Nanobody mutations against a LytTR family regulator

The target was a LytTR family transcriptional regulator from Flavobacteriaceae.

Target sequence: MLNLKQQKPKLNKICLATSDGFDFIEVNKILYCKAEGSYTEFVINNSEKLLVSKHLKEYENLLLEQDFMRVHNSYLINLKEVKKYVKSDGGYIIMNNGDIVSVTRSKKEDFIKVMSYLTN

Starting nanobody, numbered sequentially along the chain: QVQLQESGGGLVQAGGSLRLSCAASGRTFSLLGMGWFRQAPGKEREFVAAVSRTGGYTYNADSVKGRFTISRDNAKNTVSLQMNSLKPEDTAVYYCAAFFLLHNGRAVLLYWGQGTQVTVSS

Here is the predicted structure of the unmutated complex.
């Protein structure tokens, strides 16, 4: 593992354009994002989901800088909100809210390795 | 998965320049940071330079600061290392690497190239 000495700036909030207007959401409260066709569903803590009329790819660059990882064509997850990886049944991820997230076969080894180095 | 192939190594006299290139294959090049490492005979592999996914941040080992410049072209899926003012102690096998960069600056090395030899004669 390499430790690059310069820490990147934190992003505290993200602006999401919803049908009701603009929601300003703390990045650390986002558990994961799910692709829903041309929309993106943001799953926020235990009780809130926001549907945004932009593709998941549009948020990927921003959130990858904030310890999010694309583990499936449909899922971009907050690595700090992963509860468990279950090896059985082809392998899947359980998020802190209990939701089950699929991981693409080609991403399983990468995900496991990244999680093994995610500390503190 | 990502496959990495280095090119551009060779023999050069001290004070000279070389440009290394690393071609990446696979669909996720733009999602990973890229870097260069080197290993001289009898020594451990050491970090040389790295660049973030978007190219917005670059990092250099102290031993090469001011002499080596890393850059990437996400449209061409390539990363390059321009090496100027080369010294005999820069002689090594240079490896391209891909990594996932955590926000706290820790880089998780995921993929390695096969290496290209750089030899700097005095």
């Amino acid at each position: 593992m390499l430790n690059l000495k310069q820490q990147k700036p934190k992003l505290n909030k993200i602006c999401l354009a919803t049908s009701d207007g603009f929601d300003f959401i703390e990045v650390n409260k986002i558990l994961y994002c799910k692709a829903e066709g041309s929309y993106t569903e943001f799953v926020i803590n235990n009780s809130e989901k926001l549907l945004v009329s932009k593709h998941l790819k549009e948020y990927e660059n921003l959130l990858l800088e904030q310890d999010f990882m694309r583990v499936h064509n449909s899922y971009l997850i907050n690595l700090k909100e992963v509860k468990k990886y279950v090896k059985s049944d082809g392998g899947y991820i359980i998020m802190n809210n209990g939701d089950i997230v699929s991981v693409t076969r080609s991403k399983k080894e990468d995900f496991i390795k990244v999680m093994s180095y995610l500390t503190n | 998965q990502v496959q990495l192939q280095e090119s551009g190594g060779g023999l050069v006299q001290a004070g000279g320049s070389l440009r290394l290139s690393c071609a990446a294959s696979g669909r996720t090049f733009s999602l990973l940071g890229m870097g260069w490492f080197r290993q001289a005979p009898g020594k451990e592999r050491e970090f040389v330079a790295a660049v973030s996914r978007t190219g917005g941040y670059t990092y250099n080992a102290d031993s090469v600061k001011g002499r080596f410049t890393i850059s990437r072209d996400n449209a061409k899926n390539t990363v390059s290392l321009q090496m100027n003012s080369l010294k005999p102690e820069d002689t090594a096998v240079y490896y391209c690497a891909a990594f996932f960069l955590l926000h706290n600056g820790r880089a998780v090395l995921l993929y390695w190239g096969q290496g290209t030899q750089v030899t700097v004669s005095s």

All structures and binding outcomes described here came from computation, and none was measured.

Round 1. Asn104Asp changed a CDR3 residue that only grazed target Asn3 and Gln7. The variant was predicted to bind better than the starting design and became the baseline. Asp104 stayed just as marginal to those residues, so the contacts did not explain the gain. The negative charge may have suited the lysine-rich N-terminal segment of the target.

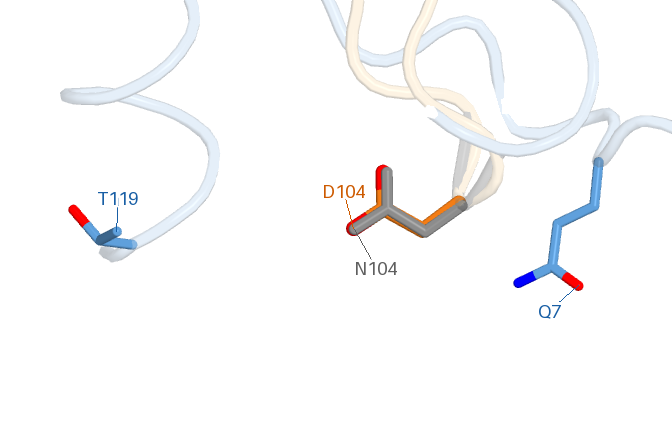
Asn104Asp with target Gln7 and Thr119, showing the old side chain in gray, the new one in orange and target residues in blue. Here and below, any dashes link polar atoms that lie close in one sampled model; the text counts only contacts that most of the models share.

Round 2. Val108Thr altered a CDR3 valine that rested against Lys113, Val114 and Tyr117 on a target helix. The modelled interface deteriorated sharply, and valine stayed. The variant could not be placed reliably on the target, leaving its contacts unknown. Threonine has nearly the shape of valine, so the likely cost was burying a hydroxyl where a methyl had met a nonpolar surface.

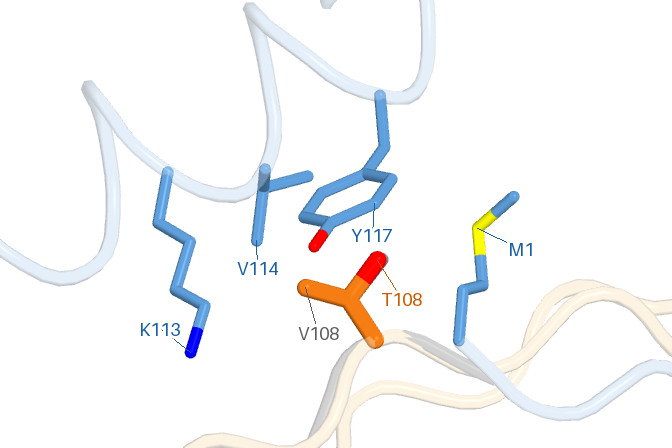
Val108Thr laid onto the baseline pose, with target Met1, Lys113, Val114 and Tyr117.

Round 3. In CDR1, Leu31His replaced a leucine lying against target Glu60. The modelled interface improved, and the mutation joined Asp104 in the baseline. His31 hydrogen-bonded to Glu60 and packed against target Leu64 and Arg70. The imidazole probably suited this mixed patch because it offered both a polar partner for the carboxylate and a flat face for packing.

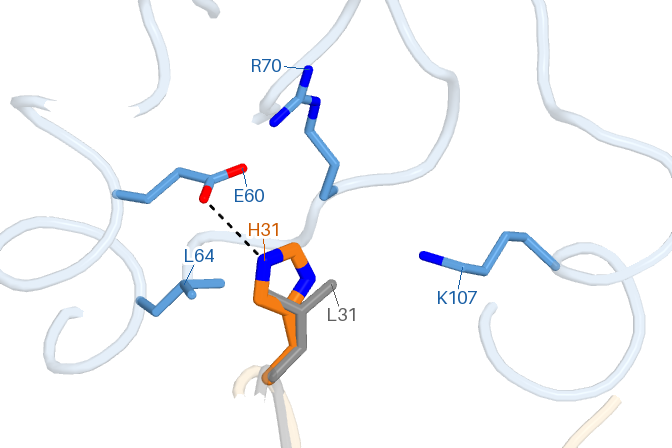
Leu31His with target Glu60, Leu64, Arg70 and Lys107.

Round 4. Tyr57Arg exchanged a CDR2 tyrosine that leaned on target Lys8. Predicted binding was about the same, and the baseline kept tyrosine. Arg57 only brushed target Gln6 and Gln7, which suggested that the lost contact with Lys8 had contributed little.

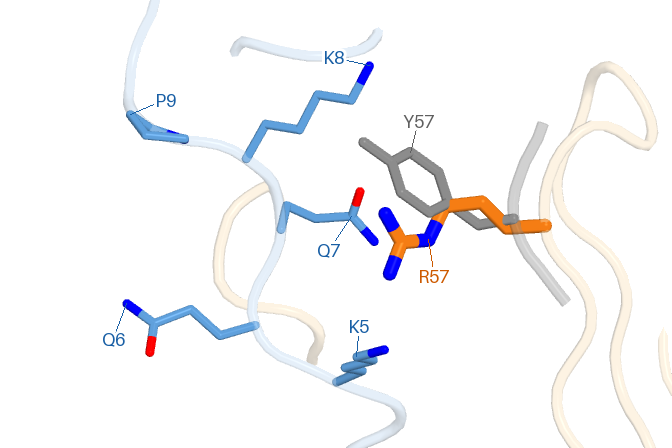
Tyr57Arg with target residues Lys5 through Pro9.

Round 5. Arg106Thr shortened a CDR3 residue that touched target Met1 and hydrogen-bonded to the backbone of target Tyr117. This variant was predicted to bind worse and was set aside. Thr106 retained only the Met1 contact. Binder Arg53 also traded its hydrogen bonding with target Asn61 for the backbone of Leu64, and binder Val108 lost its packing against target Lys113. Threonine was probably too short to reach the Tyr117 backbone.

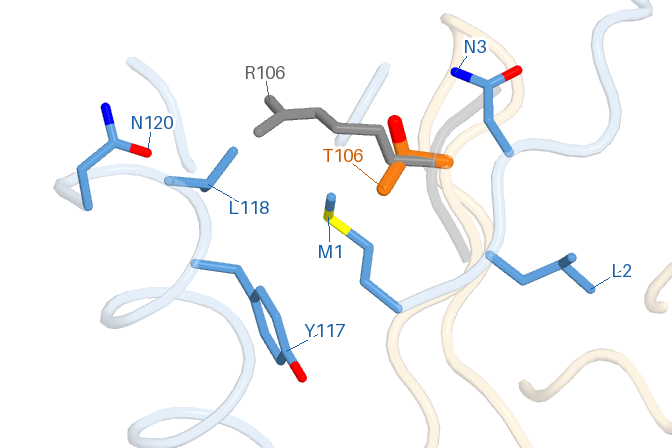
Arg106Thr with target Met1, Leu2, Tyr117 and Leu118.

Round 6. Leu109Thr changed a CDR3 residue whose backbone hydrogen-bonded to target Lys113. The modelled interface held roughly steady, and leucine remained in the baseline. Thr109 made the same bond, although binder Phe99 lost its packing against target Leu4. Because position 109 engaged the target through its main chain, the side chain probably mattered little.

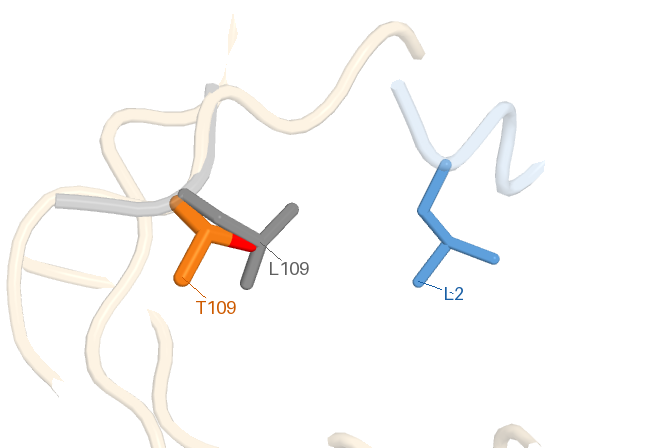
Leu109Thr with target Leu2.

Round 7. Phe99Trp enlarged a CDR3 ring that sat against target Leu4. The variant was predicted to bind far worse and was dropped. No dependable bound arrangement emerged, so there were no new contacts to inspect. One plausible reading was that the indole did not fit the space at the base of CDR3 and disturbed the loop.

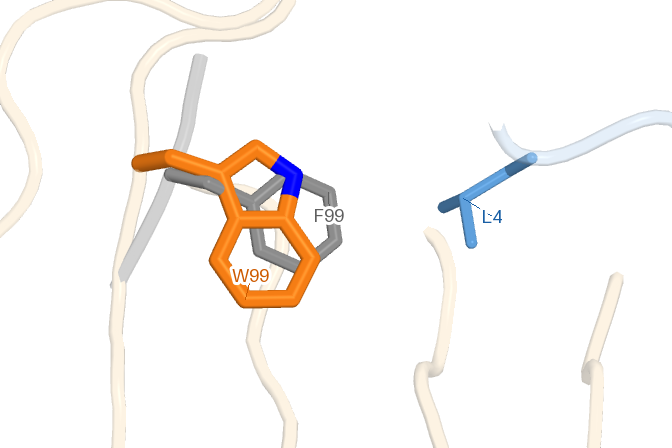
Phe99Trp laid onto the baseline pose, with target Leu4.

Round 8. His31Gly removed the CDR1 side chain that bonded to target Glu60 and lay against Leu64 and Arg70. The modelled interface deteriorated, so histidine was retained. Gly31 scarcely reached Leu64. Elsewhere, binder Arg53 lost its bond to the target Asn61 side chain, and binder Ala107 its packing against target Leu4. Together with round 3, this suggested that the histidine contacts were useful in themselves, beyond any benefit of removing leucine.

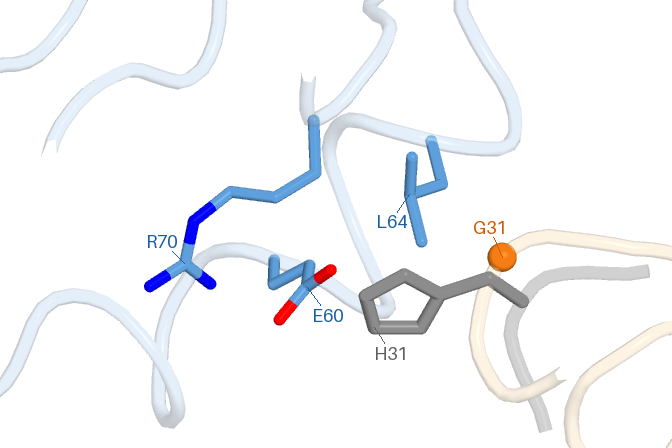
His31Gly with target Glu60, Leu64 and Arg70.

Round 9. Tyr57Gln put a neutral amide in place of the CDR2 ring touching target Lys8. Predicted binding was essentially unchanged, and the mutation was not carried forward. Gln57 found no lasting partner on the target, and binder Tyr59 lost its contact with target Gln6. As with arginine, the result implied that the interface depended little on this ring.

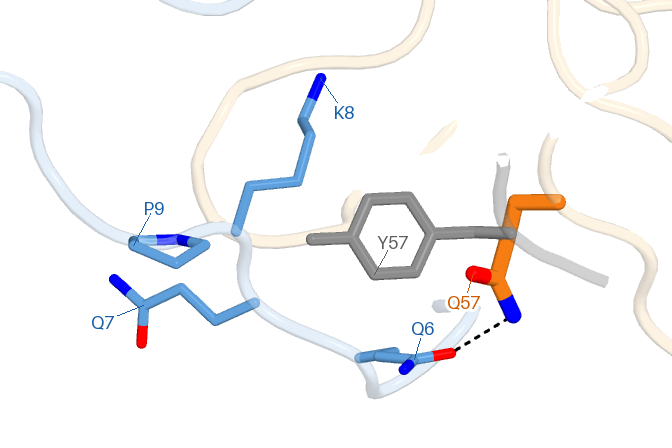
Tyr57Gln with target Gln6, Gln7, Lys8 and Pro9.

Round 10. Phe100Tyr added a hydroxyl to the CDR3 ring nestled against target Met69, Leu79 and Val114. The modelled interface neither improved nor deteriorated appreciably, and phenylalanine stayed. Tyr100 preserved that packing and added a hydrogen bond to the backbone of target Phe68. The bond may only have repaid the cost of taking the hydroxyl out of water.

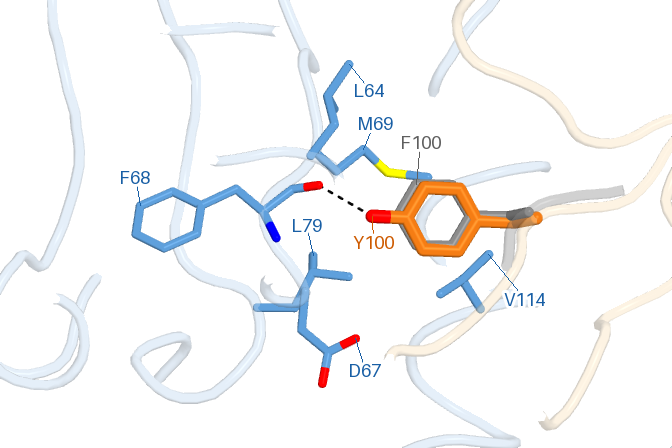
Phe100Tyr with target Phe68, Met69, Leu79 and Val114.

Round 11. Arg106Ser replaced the CDR3 arginine that spanned target Met1 and the backbone of Tyr117. The design was predicted to bind worse, and the baseline stood. Ser106 gave up those contacts, instead packing against Tyr117 and hydrogen-bonding to its side chain. Binder Phe37, Tyr57 and Leu102 gained contacts with target Leu2, Pro9 and Tyr117, respectively, while binder Ala107 lost target Leu4. With both serine and threonine falling short, the reach or charge of arginine seemed to matter.

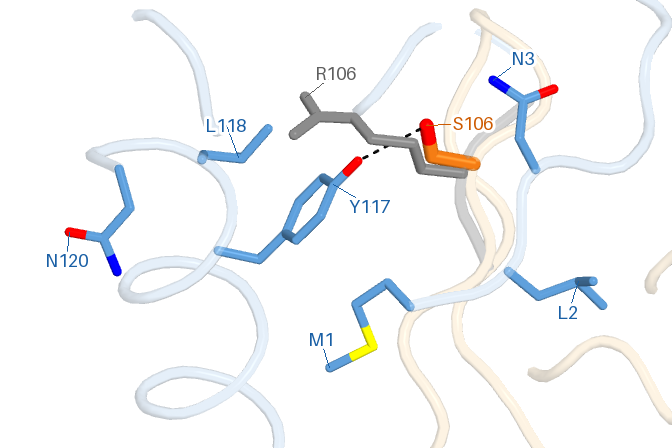
Arg106Ser with target Met1, Leu2, Tyr117 and Leu118.

Round 12. Ala107Pro altered a CDR3 alanine that lay against target Leu2 and Leu4 and shared a backbone hydrogen bond with Leu2. The variant was predicted to bind better and became the baseline, retaining Asp104 and His31. Pro107, which has no backbone NH, lost the hydrogen bond but kept the leucine packing, and binder Leu102 gained contact with target Tyr117. The nonpolar ring may have stiffened the loop in a suitable shape, outweighing the lost bond.

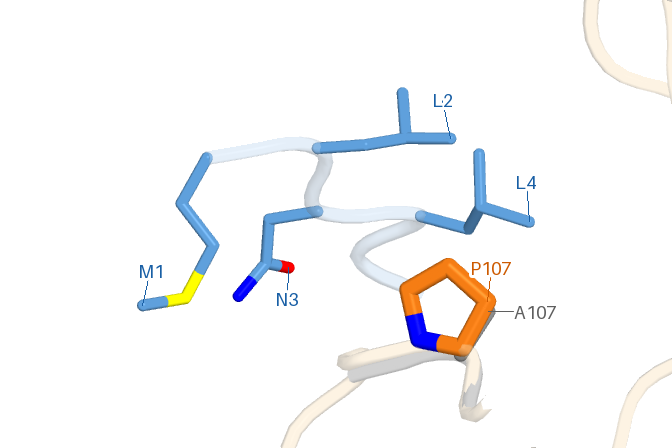
Ala107Pro with target Met1, Leu2, Asn3 and Leu4.

Round 13. Gly105Asp added a charged side chain where the CDR3 backbone hydrogen-bonded to that of target Leu4. The modelled interface deteriorated greatly, and glycine was kept. Asp105 preserved the bond, packed against target Leu4, Lys5 and Lys8, and formed a salt bridge with Lys8. Binder Leu110 also gained a backbone bond to target Lys113. However, binder Leu101 lost target Leu4, and binder His103 and Arg106 lost their bonds to the backbones of target Glu65 and Tyr117. Accommodating the side chain probably distorted the loop.

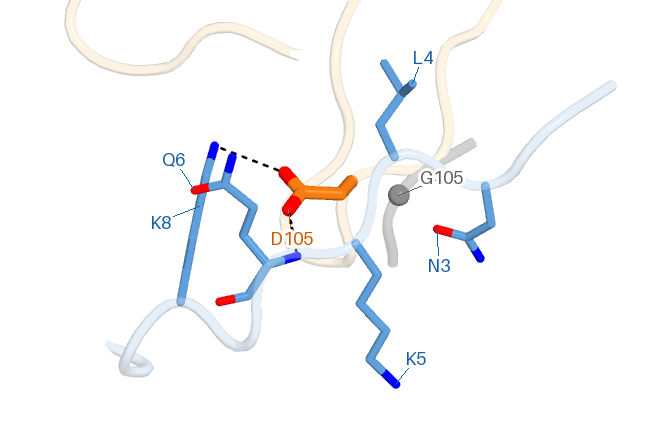
Gly105Asp with target Leu4, Lys5, Gln6 and Lys8.

Round 14. Ala50Val enlarged a CDR2 residue that made only glancing contact with target Leu4. The variant was predicted to bind worse and was not adopted. Val50 did pack against Leu4, and binder Arg27 gained a salt bridge with target Asp110, but binder Arg53 lost its packing against target Asn61. The contacts gave no clear explanation, though the branched side chain may have crowded its neighbours.

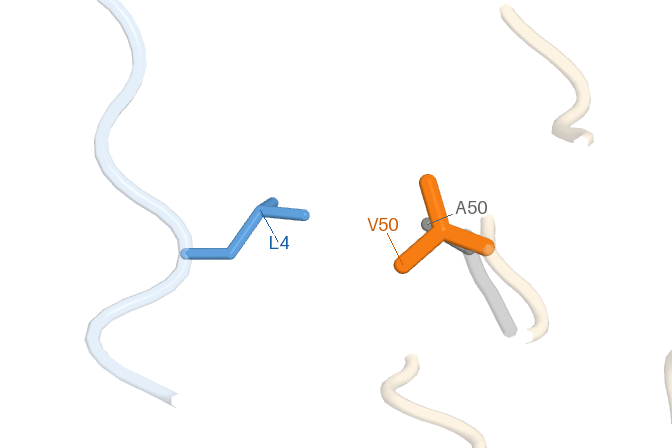
Ala50Val with target Leu4.

Round 15. Gly105Ser placed a small, neutral side chain on the CDR3 residue paired with the backbone of target Leu4. The modelled interface deteriorated, leaving the baseline as it was. Ser105 maintained the pairing and bonded to the backbone of target Gln6, while binder Arg27 formed a salt bridge with target Asp110. These gains did not account for the outcome. Since aspartate had also done harm, the loop probably depended on the small size or backbone freedom of glycine.

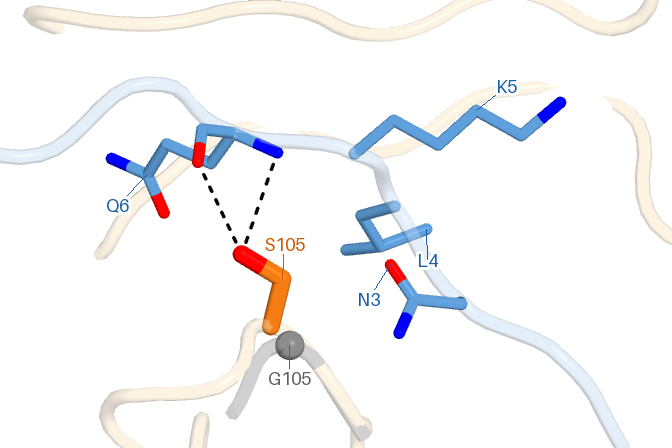
Gly105Ser with target Asn3, Leu4, Lys5 and Gln6.

The best design was the baseline from round 12, carrying Leu31His, Asn104Asp and Ala107Pro. It was predicted to bind far better than the starting nanobody, and its interface was modelled with confidence.

Final sequence: QVQLQESGGGLVQAGGSLRLSCAASGRTFSHLGMGWFRQAPGKEREFVAAVSRTGGYTYNADSVKGRFTISRDNAKNTVSLQMNSLKPEDTAVYYCAAFFLLHDGRPVLLYWGQGTQVTVSS

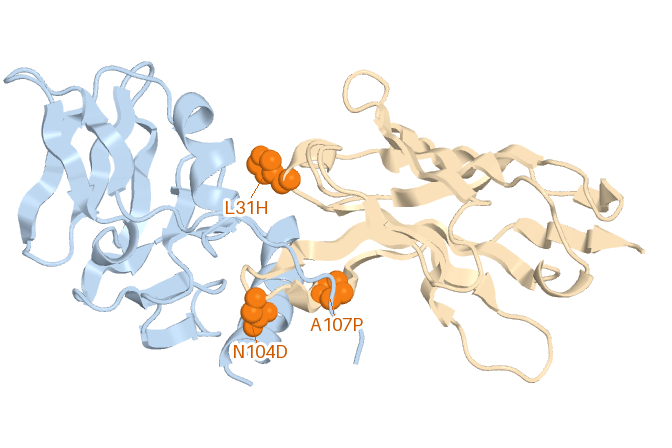
The whole final complex, with the target in pale blue, the binder in pale orange and the side chains of binder His31, Asp104 and Pro107 as orange spheres.

Overall, the predictions favored a binder that covered both the N-terminal leucines and the helical surface of the target with nonpolar side chains. Binder Phe37, Phe47, Tyr59, Phe99, Leu101 and Pro107 gathered around target Leu2 and Leu4. Phenylalanine or tyrosine at binder position 100 suited target Met69, Leu79 and Val114, while binder Val108 and Leu102 lay along the target helix from Lys113 to Leu118.

Among polar binder residues, the predictions favored histidine at 31 facing target Glu60, a long arginine at 106 reaching the backbone of target Tyr117, and aspartate over asparagine at 104. Binder Arg53, His103 and Tyr111 supplied further hydrogen bonds but were never mutated. CDR3 fared best with glycine at 105 and proline at 107, whereas binder positions 57 and 109 tolerated the substitutions tried.

The models disfavored a hydroxyl at binder position 108, extra bulk at 99 or 50, a side chain at 105, and cutting back the side chains at 31 or 106. An added hydrogen bond or salt bridge was not by itself enough to improve predicted binding.